# Fitting a nanobody to a DUF6894 protein

An aspartate sits on a helix of the target, a DUF6894 domain-containing protein from Sphingomonadaceae, with the CDR2 loop of a nanobody gathered around it. Beside it lie hydrophobic side chains, a glutamate and an arginine-bearing loop.

Target sequence: MTRYHLNLFNDTDILDEEGQDFPNIAAAVAEAVRSARDIIAEHVLTGRTIHLQHRMEVTDPEGRLLSTVRFGDVVRFEQ

Starting nanobody: QVQLQESGGGLEQAGDSLRLSCAASGLTFSLVGMGWFRQAPGKEREFVAYITGRGYFKYYTNSVKGRFTISRDNAKNTVYLQMNSLKPEDTAVYYCARAFFYLDSGTPLEADYWGQGTQVTVSS

In silico complex, binder last:
């Protein structure tokens, strides 16, 4: 188990200061994807703007960036 | 009809722990975000904690980070607030609310359905 921090970067940065333990980076990224989709679902339900440039960043406890999950990459739209 | 019912408040000593519950009905509970707010005597209601519908995103006011944990049990239509390391300044009426995370102005939260509140009193 390794500690990862799942930080949200939108118009106001929201840092996951405590972090959470996962078996590996892939598990932490999967959680970040689910978190991003939860936020998007809230905006869909309320008719609010979804900002595809918002992102979650997965870091180690020292703040080193390990992965980026863009909102635009966790949902798909067709024109 | 939406109904939210808080429970679990009480009188505690500084350093103690307390768990609040909020039972919800009249919502599609697993699809909606929920929050805890509090109001101390003579002060305005302030945000405490928020959780998304599936529980994968949580957000806290700075004064409770590391001490309070929000969680939900969607099978029981219930949201919880675990309050550890209580301080006298945590004394307030705690309200459960249907809430949503709102990004555009740096003011992250709105709420539109409220419970009746449960009193938490922390003595030094």
């Amino acid at each position: 188990m390794t500690r990862y921090h799942l930080n949200l970067f939108n118009d106001t940065d929201i840092l996951d200061e405590e972090g959470q333990d996962f078996p590996n980076i892939a598990a932490a990224v999967a959680e970040a994807v689910r978190s991003a989709r939860d936020i998007i679902a809230e905006h869909v339900l309320t008719g609010r703007t979804i900002h595809l440039q918002h992102r979650m960043e997965v870091t180690d406890p020292e703040g080193r960036l390990l992965s980026t999950v863009r909102f635009g990459d966790v949902v798909r739209f067709e024109q | 009809q939406v109904q939210l019912q808080e429970s679990g408040g009480g009188l505690e000593q500084a350093g103690d722990s307390l768990r609040l519950s909020c039972a919800a009905s009249g919502l599609t509970f697993s699809l909606v975000g929920m929050g805890w707010f509090r109001q101390a005597p003579g002060k305005e209601r302030e945000f405490v904690a928020y959780i998304t519908g599936r529980g994968y995103f949580k957000y806290y006011t700075n004064s409770v980070k590391g001490r309070f944990t929000i969680s939900r049990d969607n099978a029981k239509n219930t949201v919880y607030l675990q309050m550890n390391s209580l301080k006298p300044e945590d004394t307030a009426v705690y309200y459960c609310a249907r809430a949503f995370f709102y990004l555009d102005s740096g003011t992250p939260l709105e709420a539109d359905y409220w419970g009746q509140g449960t009193q938490v009193t922390v003595s030094s």

Numbering runs sequentially along each chain, without an antibody scheme. The aspartate is target D38, and the nanobody's CDR3 reaches across to target T46 and R48. Every mutation is in the nanobody, and the starting design is the first lead. All structures, and all verdicts on whether binding rises, falls or holds, come from computation rather than experiment.

## 1. T52S

T52S, in CDR2, is computed to be neutral. Serine keeps threonine's hydrogen bond and close contact with target D38. Both residues offer the carboxylate a hydroxyl, so the extra methyl group seems dispensable here. The starting design remains the lead.

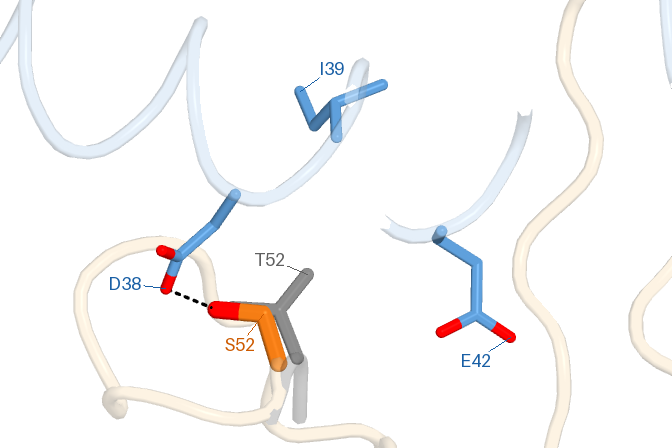
T52S near target D38, I39 and E42, with the old side chain gray, the new one orange and target residues blue. Each close-up shows one of several predicted models, with close polar atoms joined by dashes; a bond that most other predictions lack is treated as absent in the text.

## 2. R54G

The CDR2 mutation R54G is computed to be favorable and becomes the current lead. Arginine lay against target D38 but hydrogen-bonded to it through the backbone, a bond glycine retains. Binder T52 and G55 lose their bonds to D38, while binder S30 and Y56 gain backbone hydrogen bonds with target R34 and Q20. Y56 also trades contact with R34 for target F22. Glycine's flexibility probably lets the loop settle differently.

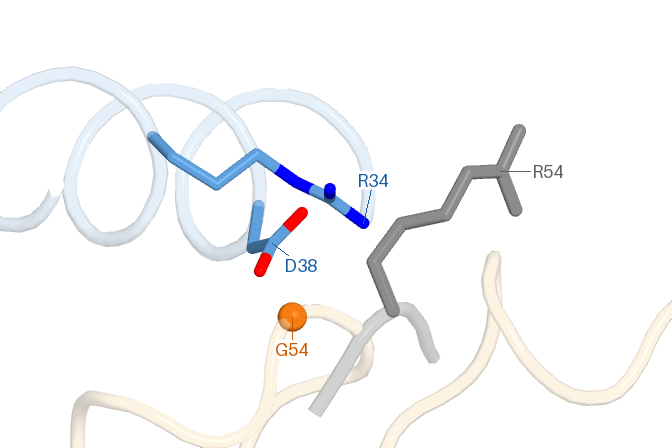
R54G beside target R34 and D38.

## 3. T52S+F100H+F101L

Combining T52S with the CDR3 mutations F100H+F101L is computed to be strongly unfavorable. Serine hydrogen-bonds to target D38, but H100 keeps only T46 of the target's E42 and T46 pair. L101 holds target I39, gives up L8 and I14, and moves its backbone bond from E42 to H43. The lead's new bonds to target R34 and Q20 also go. The cost cannot be assigned to any one mutation.

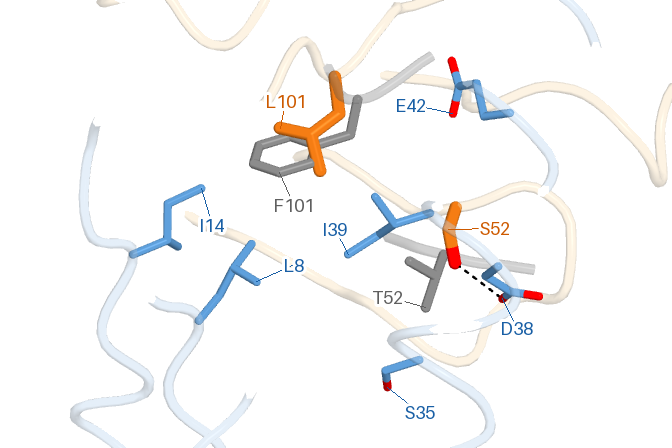
F101L and T52S among target L8, I14, S35, D38, I39 and E42.

## 4. F100A

On its own, F100A is computed to be unfavorable. The phenyl ring covered E42 and T46 on the target helix, whereas alanine only grazes E42. Backbone bonds from binder S30, G33 and Y56 disappear too, suggesting that filling this space helps seat the other loops.

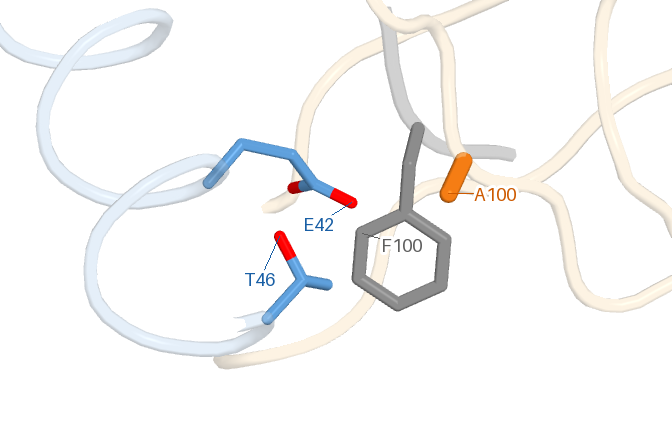
F100A opposite target E42 and T46.

## 5. Y56K

In CDR2, Y56K is computed to be unfavorable. Lysine preserves the backbone bond to target Q20 and lies along Q20 and E31, but loses tyrosine's contact with target F22. It forms no salt bridge with E31, and a flexible, charged chain is probably a poor substitute for a ring beside F22.

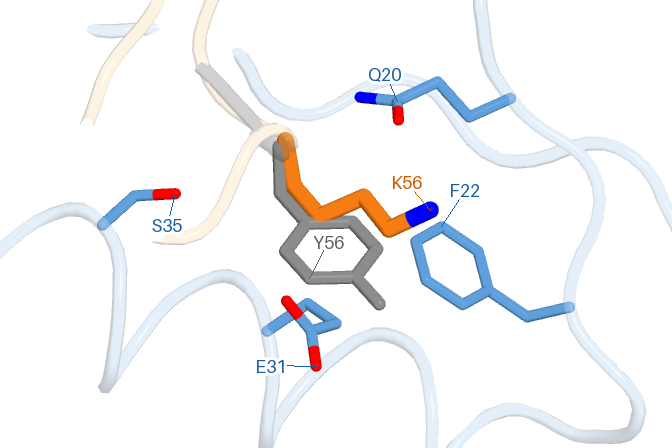
Y56K with target Q20, F22, E31 and S35.

## 6. F100N

The computed effect of F100N is strongly unfavorable. Asparagine makes only glancing contact with target E42 and T46, and the same three backbone bonds vanish as with alanine. Its amide finds no hydrogen bond to replace the ring's coverage, though the contacts do not explain why it fares worse than alanine.

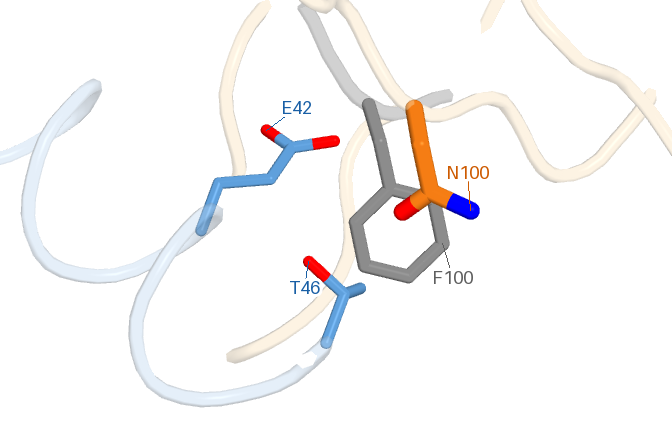
F100N facing target E42 and T46.

## 7. G53F+G54D+Y56G

Together, G53F+G54D+Y56G are computed to be strongly unfavorable. No reliable binding arrangement emerges, so the new contacts are unknown. In the lead's geometry, these CDR2 mutations would add bulk near target R34 and D38, bring a negative charge toward D38, and remove the ring against F22 and E31. Any of these could contribute.

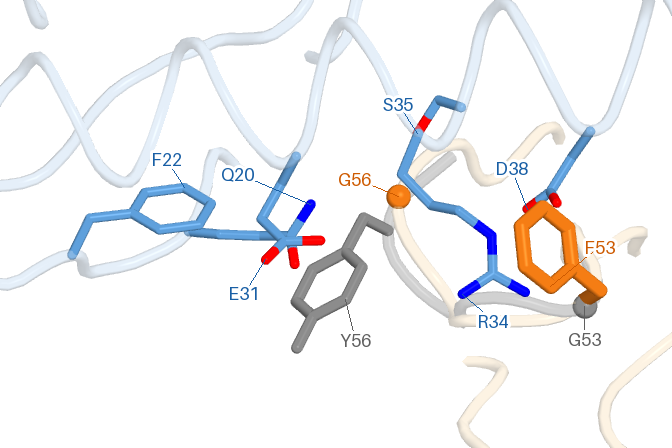
Y56G and G53F, laid onto the earlier design's pose, near target Q20, F22, E31, R34, S35 and D38.

## 8. T52S+G53A+F100G

T52S+G53A+F100G is computed to be unfavorable. S52 hydrogen-bonds to target D38, A53 has no lasting target contact, and G100 leaves T46 and scarcely reaches E42. The lost backbone bonds match those seen with F100A, which makes the missing ring a plausible cause, although this design does not isolate it.

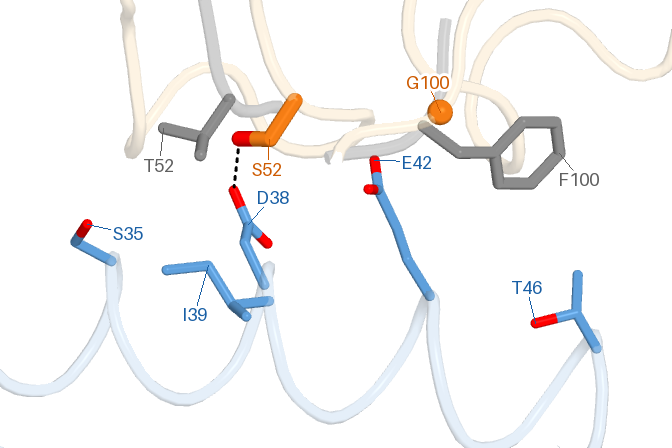
T52S and F100G along target S35, D38, I39, E42 and T46.

## 9. Y102F

Y102F, in CDR3, is computed to be neutral, and the lead keeps its tyrosine. Either ring rests against target H43, T46 and R48, where the helix gives way to a loop. The hydroxyl apparently adds little.

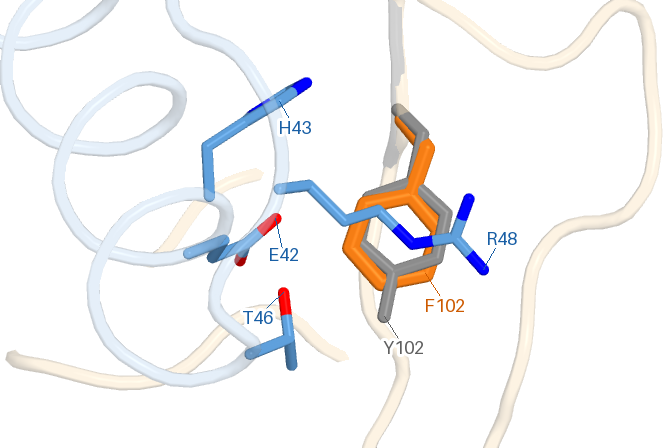
Y102F beside target E42, H43, T46 and R48.

## 10. F57L

The CDR2 mutation F57L is computed to be strongly unfavorable. Phenylalanine spans a hydrophobic patch formed by target L8, I14 and I39. With leucine, the complex can no longer be modelled with confidence. Since leucine is also hydrophobic, the ring's size and flat shape probably matter.

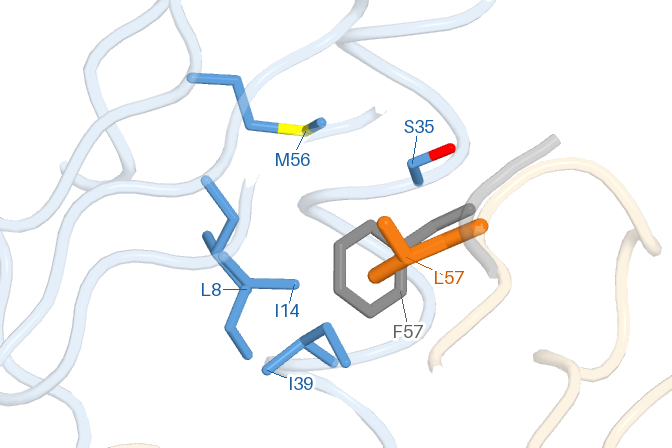
F57L at target L8, I14, S35, I39 and M56.

## 11. G53A

Alone, G53A is computed to be neutral and is not carried forward. Glycine and alanine both just brush target R34 and D38. This CDR2 position seems to have room for a methyl group but little use for one.

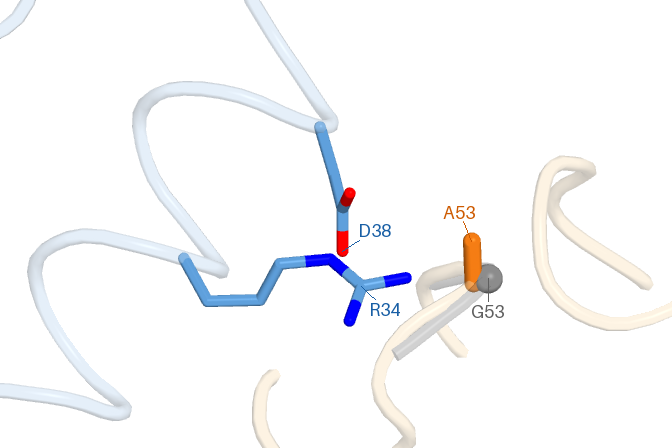
G53A next to target R34 and D38.

## 12. Y102Q

Y102Q is computed to be unfavorable. Glutamine keeps contact with target R48 but leaves H43 and T46. Binder D104 also loses its salt bridge to R48, and binder Y56 its contact with target F22. Given the tolerance for phenylalanine, the ring probably supplies a broad surface that glutamine cannot.

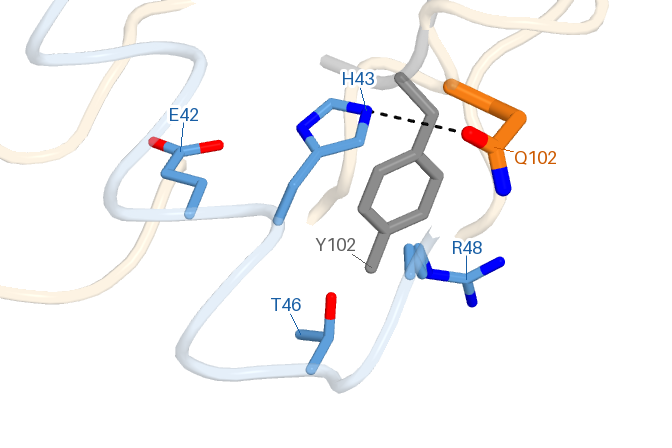
Y102Q with target E42, H43, T46 and R48.

## 13. G53Y+Y59M+D104N

The combination G53Y+Y59M+D104N is computed to be unfavorable, and the nanobody shifts on the target. In CDR2, Y53 gains a backbone bond to target E42, while M59 keeps tyrosine's contact with target I14. In CDR3, N104 exchanges the R48 salt bridge for a hydrogen bond to the backbone of target T49 and contact with H51. Lost charge pairing and added bulk are both possible causes.

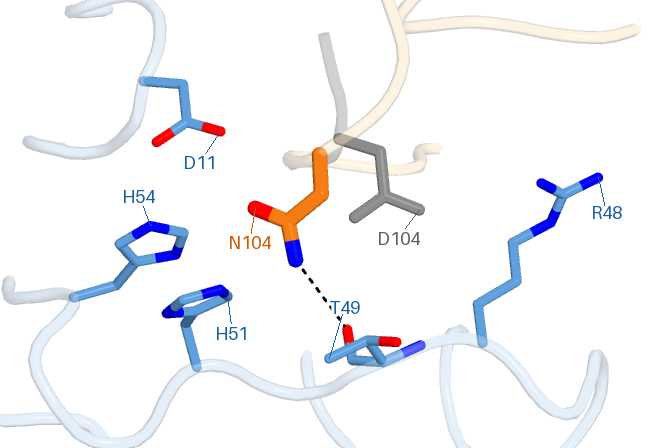
D104N among target D11, R48, T49, H51 and H54.

## 14. Y102W

With Y102W, the computed effect is unfavorable. Tryptophan still meets target H43 and R48 but misses T46, and neighboring binder F101 loses its backbone bond to target E42. The site appears to suit a single six-membered ring better than the larger indole.

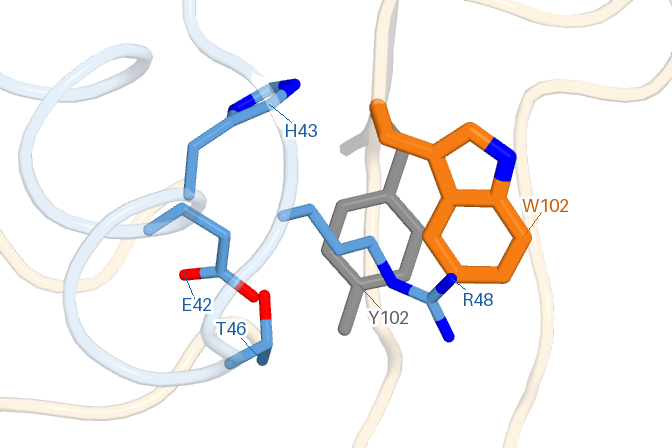
Y102W against target E42, H43, T46 and R48.

## 15. F100H+F101L+P108R

The CDR3 mutations F100H+F101L+P108R are computed to be strongly favorable, and all three enter the current lead. H100 leaves target T46 but lies against E42 and hydrogen-bonds to it, as an imidazole can and a phenyl ring cannot. L101 keeps only target I39. Where P108 had no lasting contact, R108 approaches target R48, a like charge that offers no obvious benefit.

Elsewhere, binder R98 gains a salt bridge with E42 as binder G33 and Y50 lose their bonds to it. Binder G53 gains a backbone bond to target D38, and binder F57 reaches target M56. The same F100H+F101L pair fared very poorly alongside T52S, so its value depends on context. P108R may help reshape CDR3, but it is never tested alone.

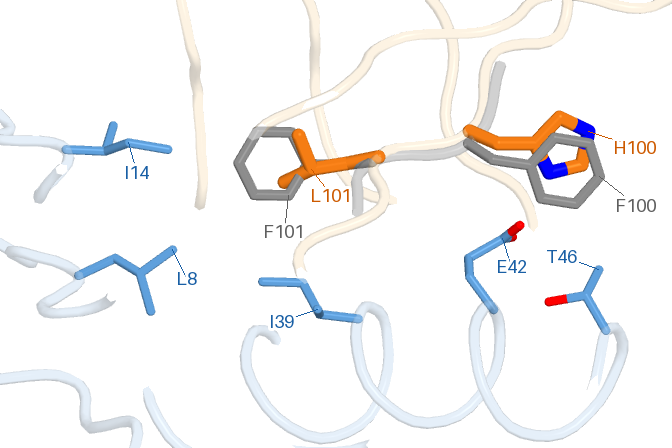
F101L and F100H near target L8, I14, I39, E42 and T46.

## 16. G54E+L101I+Y102T

Against the new lead, G54E+L101I+Y102T is computed to be strongly unfavorable. E54 keeps the backbone bond to target D38 but sets one acidic side chain against another. I101 loses target I39 and only skims E42 and H43, while T102 gives up E42 and T46, retaining R48. Repulsion and thinner packing may both contribute.

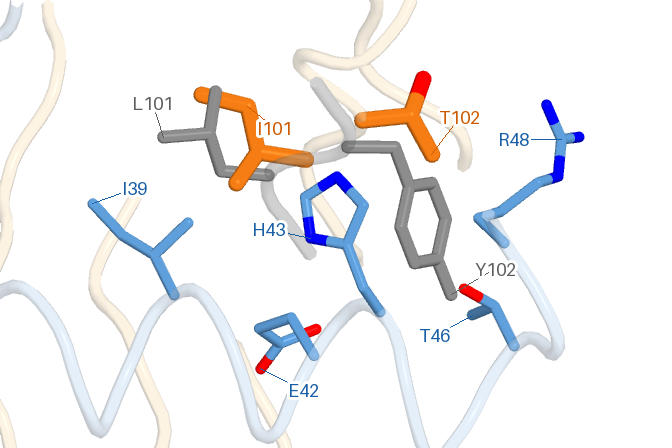
Y102T and L101I with target I39, E42, H43, T46 and R48.

## 17. L31A+G53N+G106Y

L31A+G53N+G106Y, one mutation in each CDR, is computed to be strongly unfavorable. N53 loses glycine's backbone bond to target D38. The faint contacts of position 31 move from target R34 to L45, and those of position 106 from target N10 and D11 to T12. The nanobody shifts, losing its bonds to target R34 and Q20. Replacing two glycines may constrain the loops, but the individual effects are unresolved.

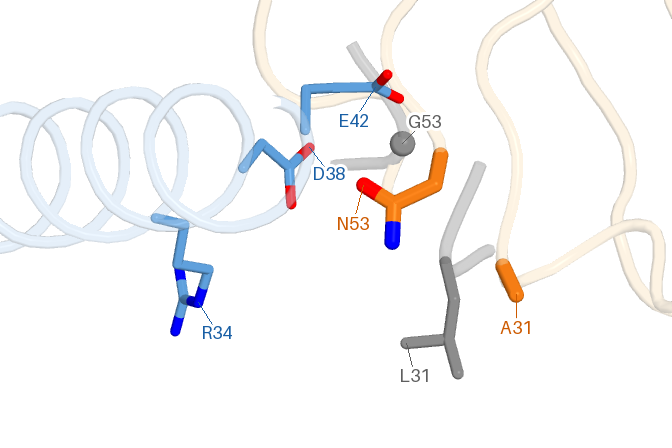
G53N and L31A near target R34, D38 and E42.

## What this target wants from a binder

The best design is design 15, carrying R54G+F100H+F101L+P108R. Its predicted binding is far better than that of the start, and its interface is modelled with confidence.

Final nanobody: QVQLQESGGGLEQAGDSLRLSCAASGLTFSLVGMGWFRQAPGKEREFVAYITGGGYFKYYTNSVKGRFTISRDNAKNTVYLQMNSLKPEDTAVYYCARAHLYLDSGTRLEADYWGQGTQVTVSS

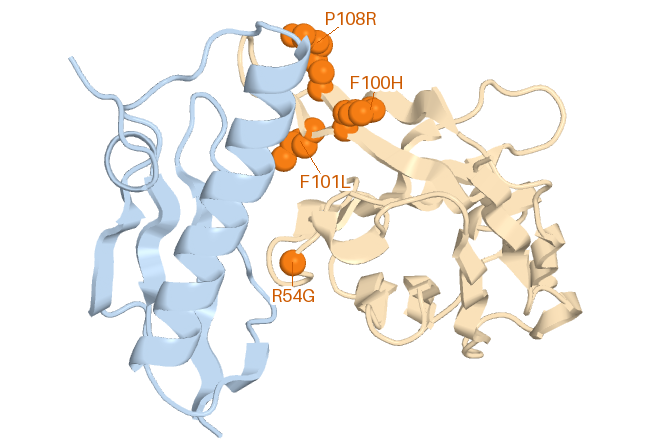
The final complex, with the target pale blue, the binder pale orange and side chains that differ from the start shown as orange spheres.

In CDR2, the predictions favor small residues whose backbone can reach target D38: glycine at 54, with alanine tolerated at 53 in an earlier lead. They favor aromatic rings at binder 56, against target F22 and E31, and especially at 57, over target L8, I14, I39 and M56.

In CDR3, the favored arrangement meets target E42 with binder H100 and R98, and covers target I39 with binder L101 and L103. H100, L101 and R108 are supported only as a set. Position 102 suits tyrosine or, in the earlier lead, phenylalanine, while acidic binder D104 and E110 pair with target R48.

The predictions argue against small side chains at 100, leucine at 57, lysine at 56, and glutamine or tryptophan at 102. Larger residues at 53 and acidic ones at 54 also look risky, although they appear only in combinations.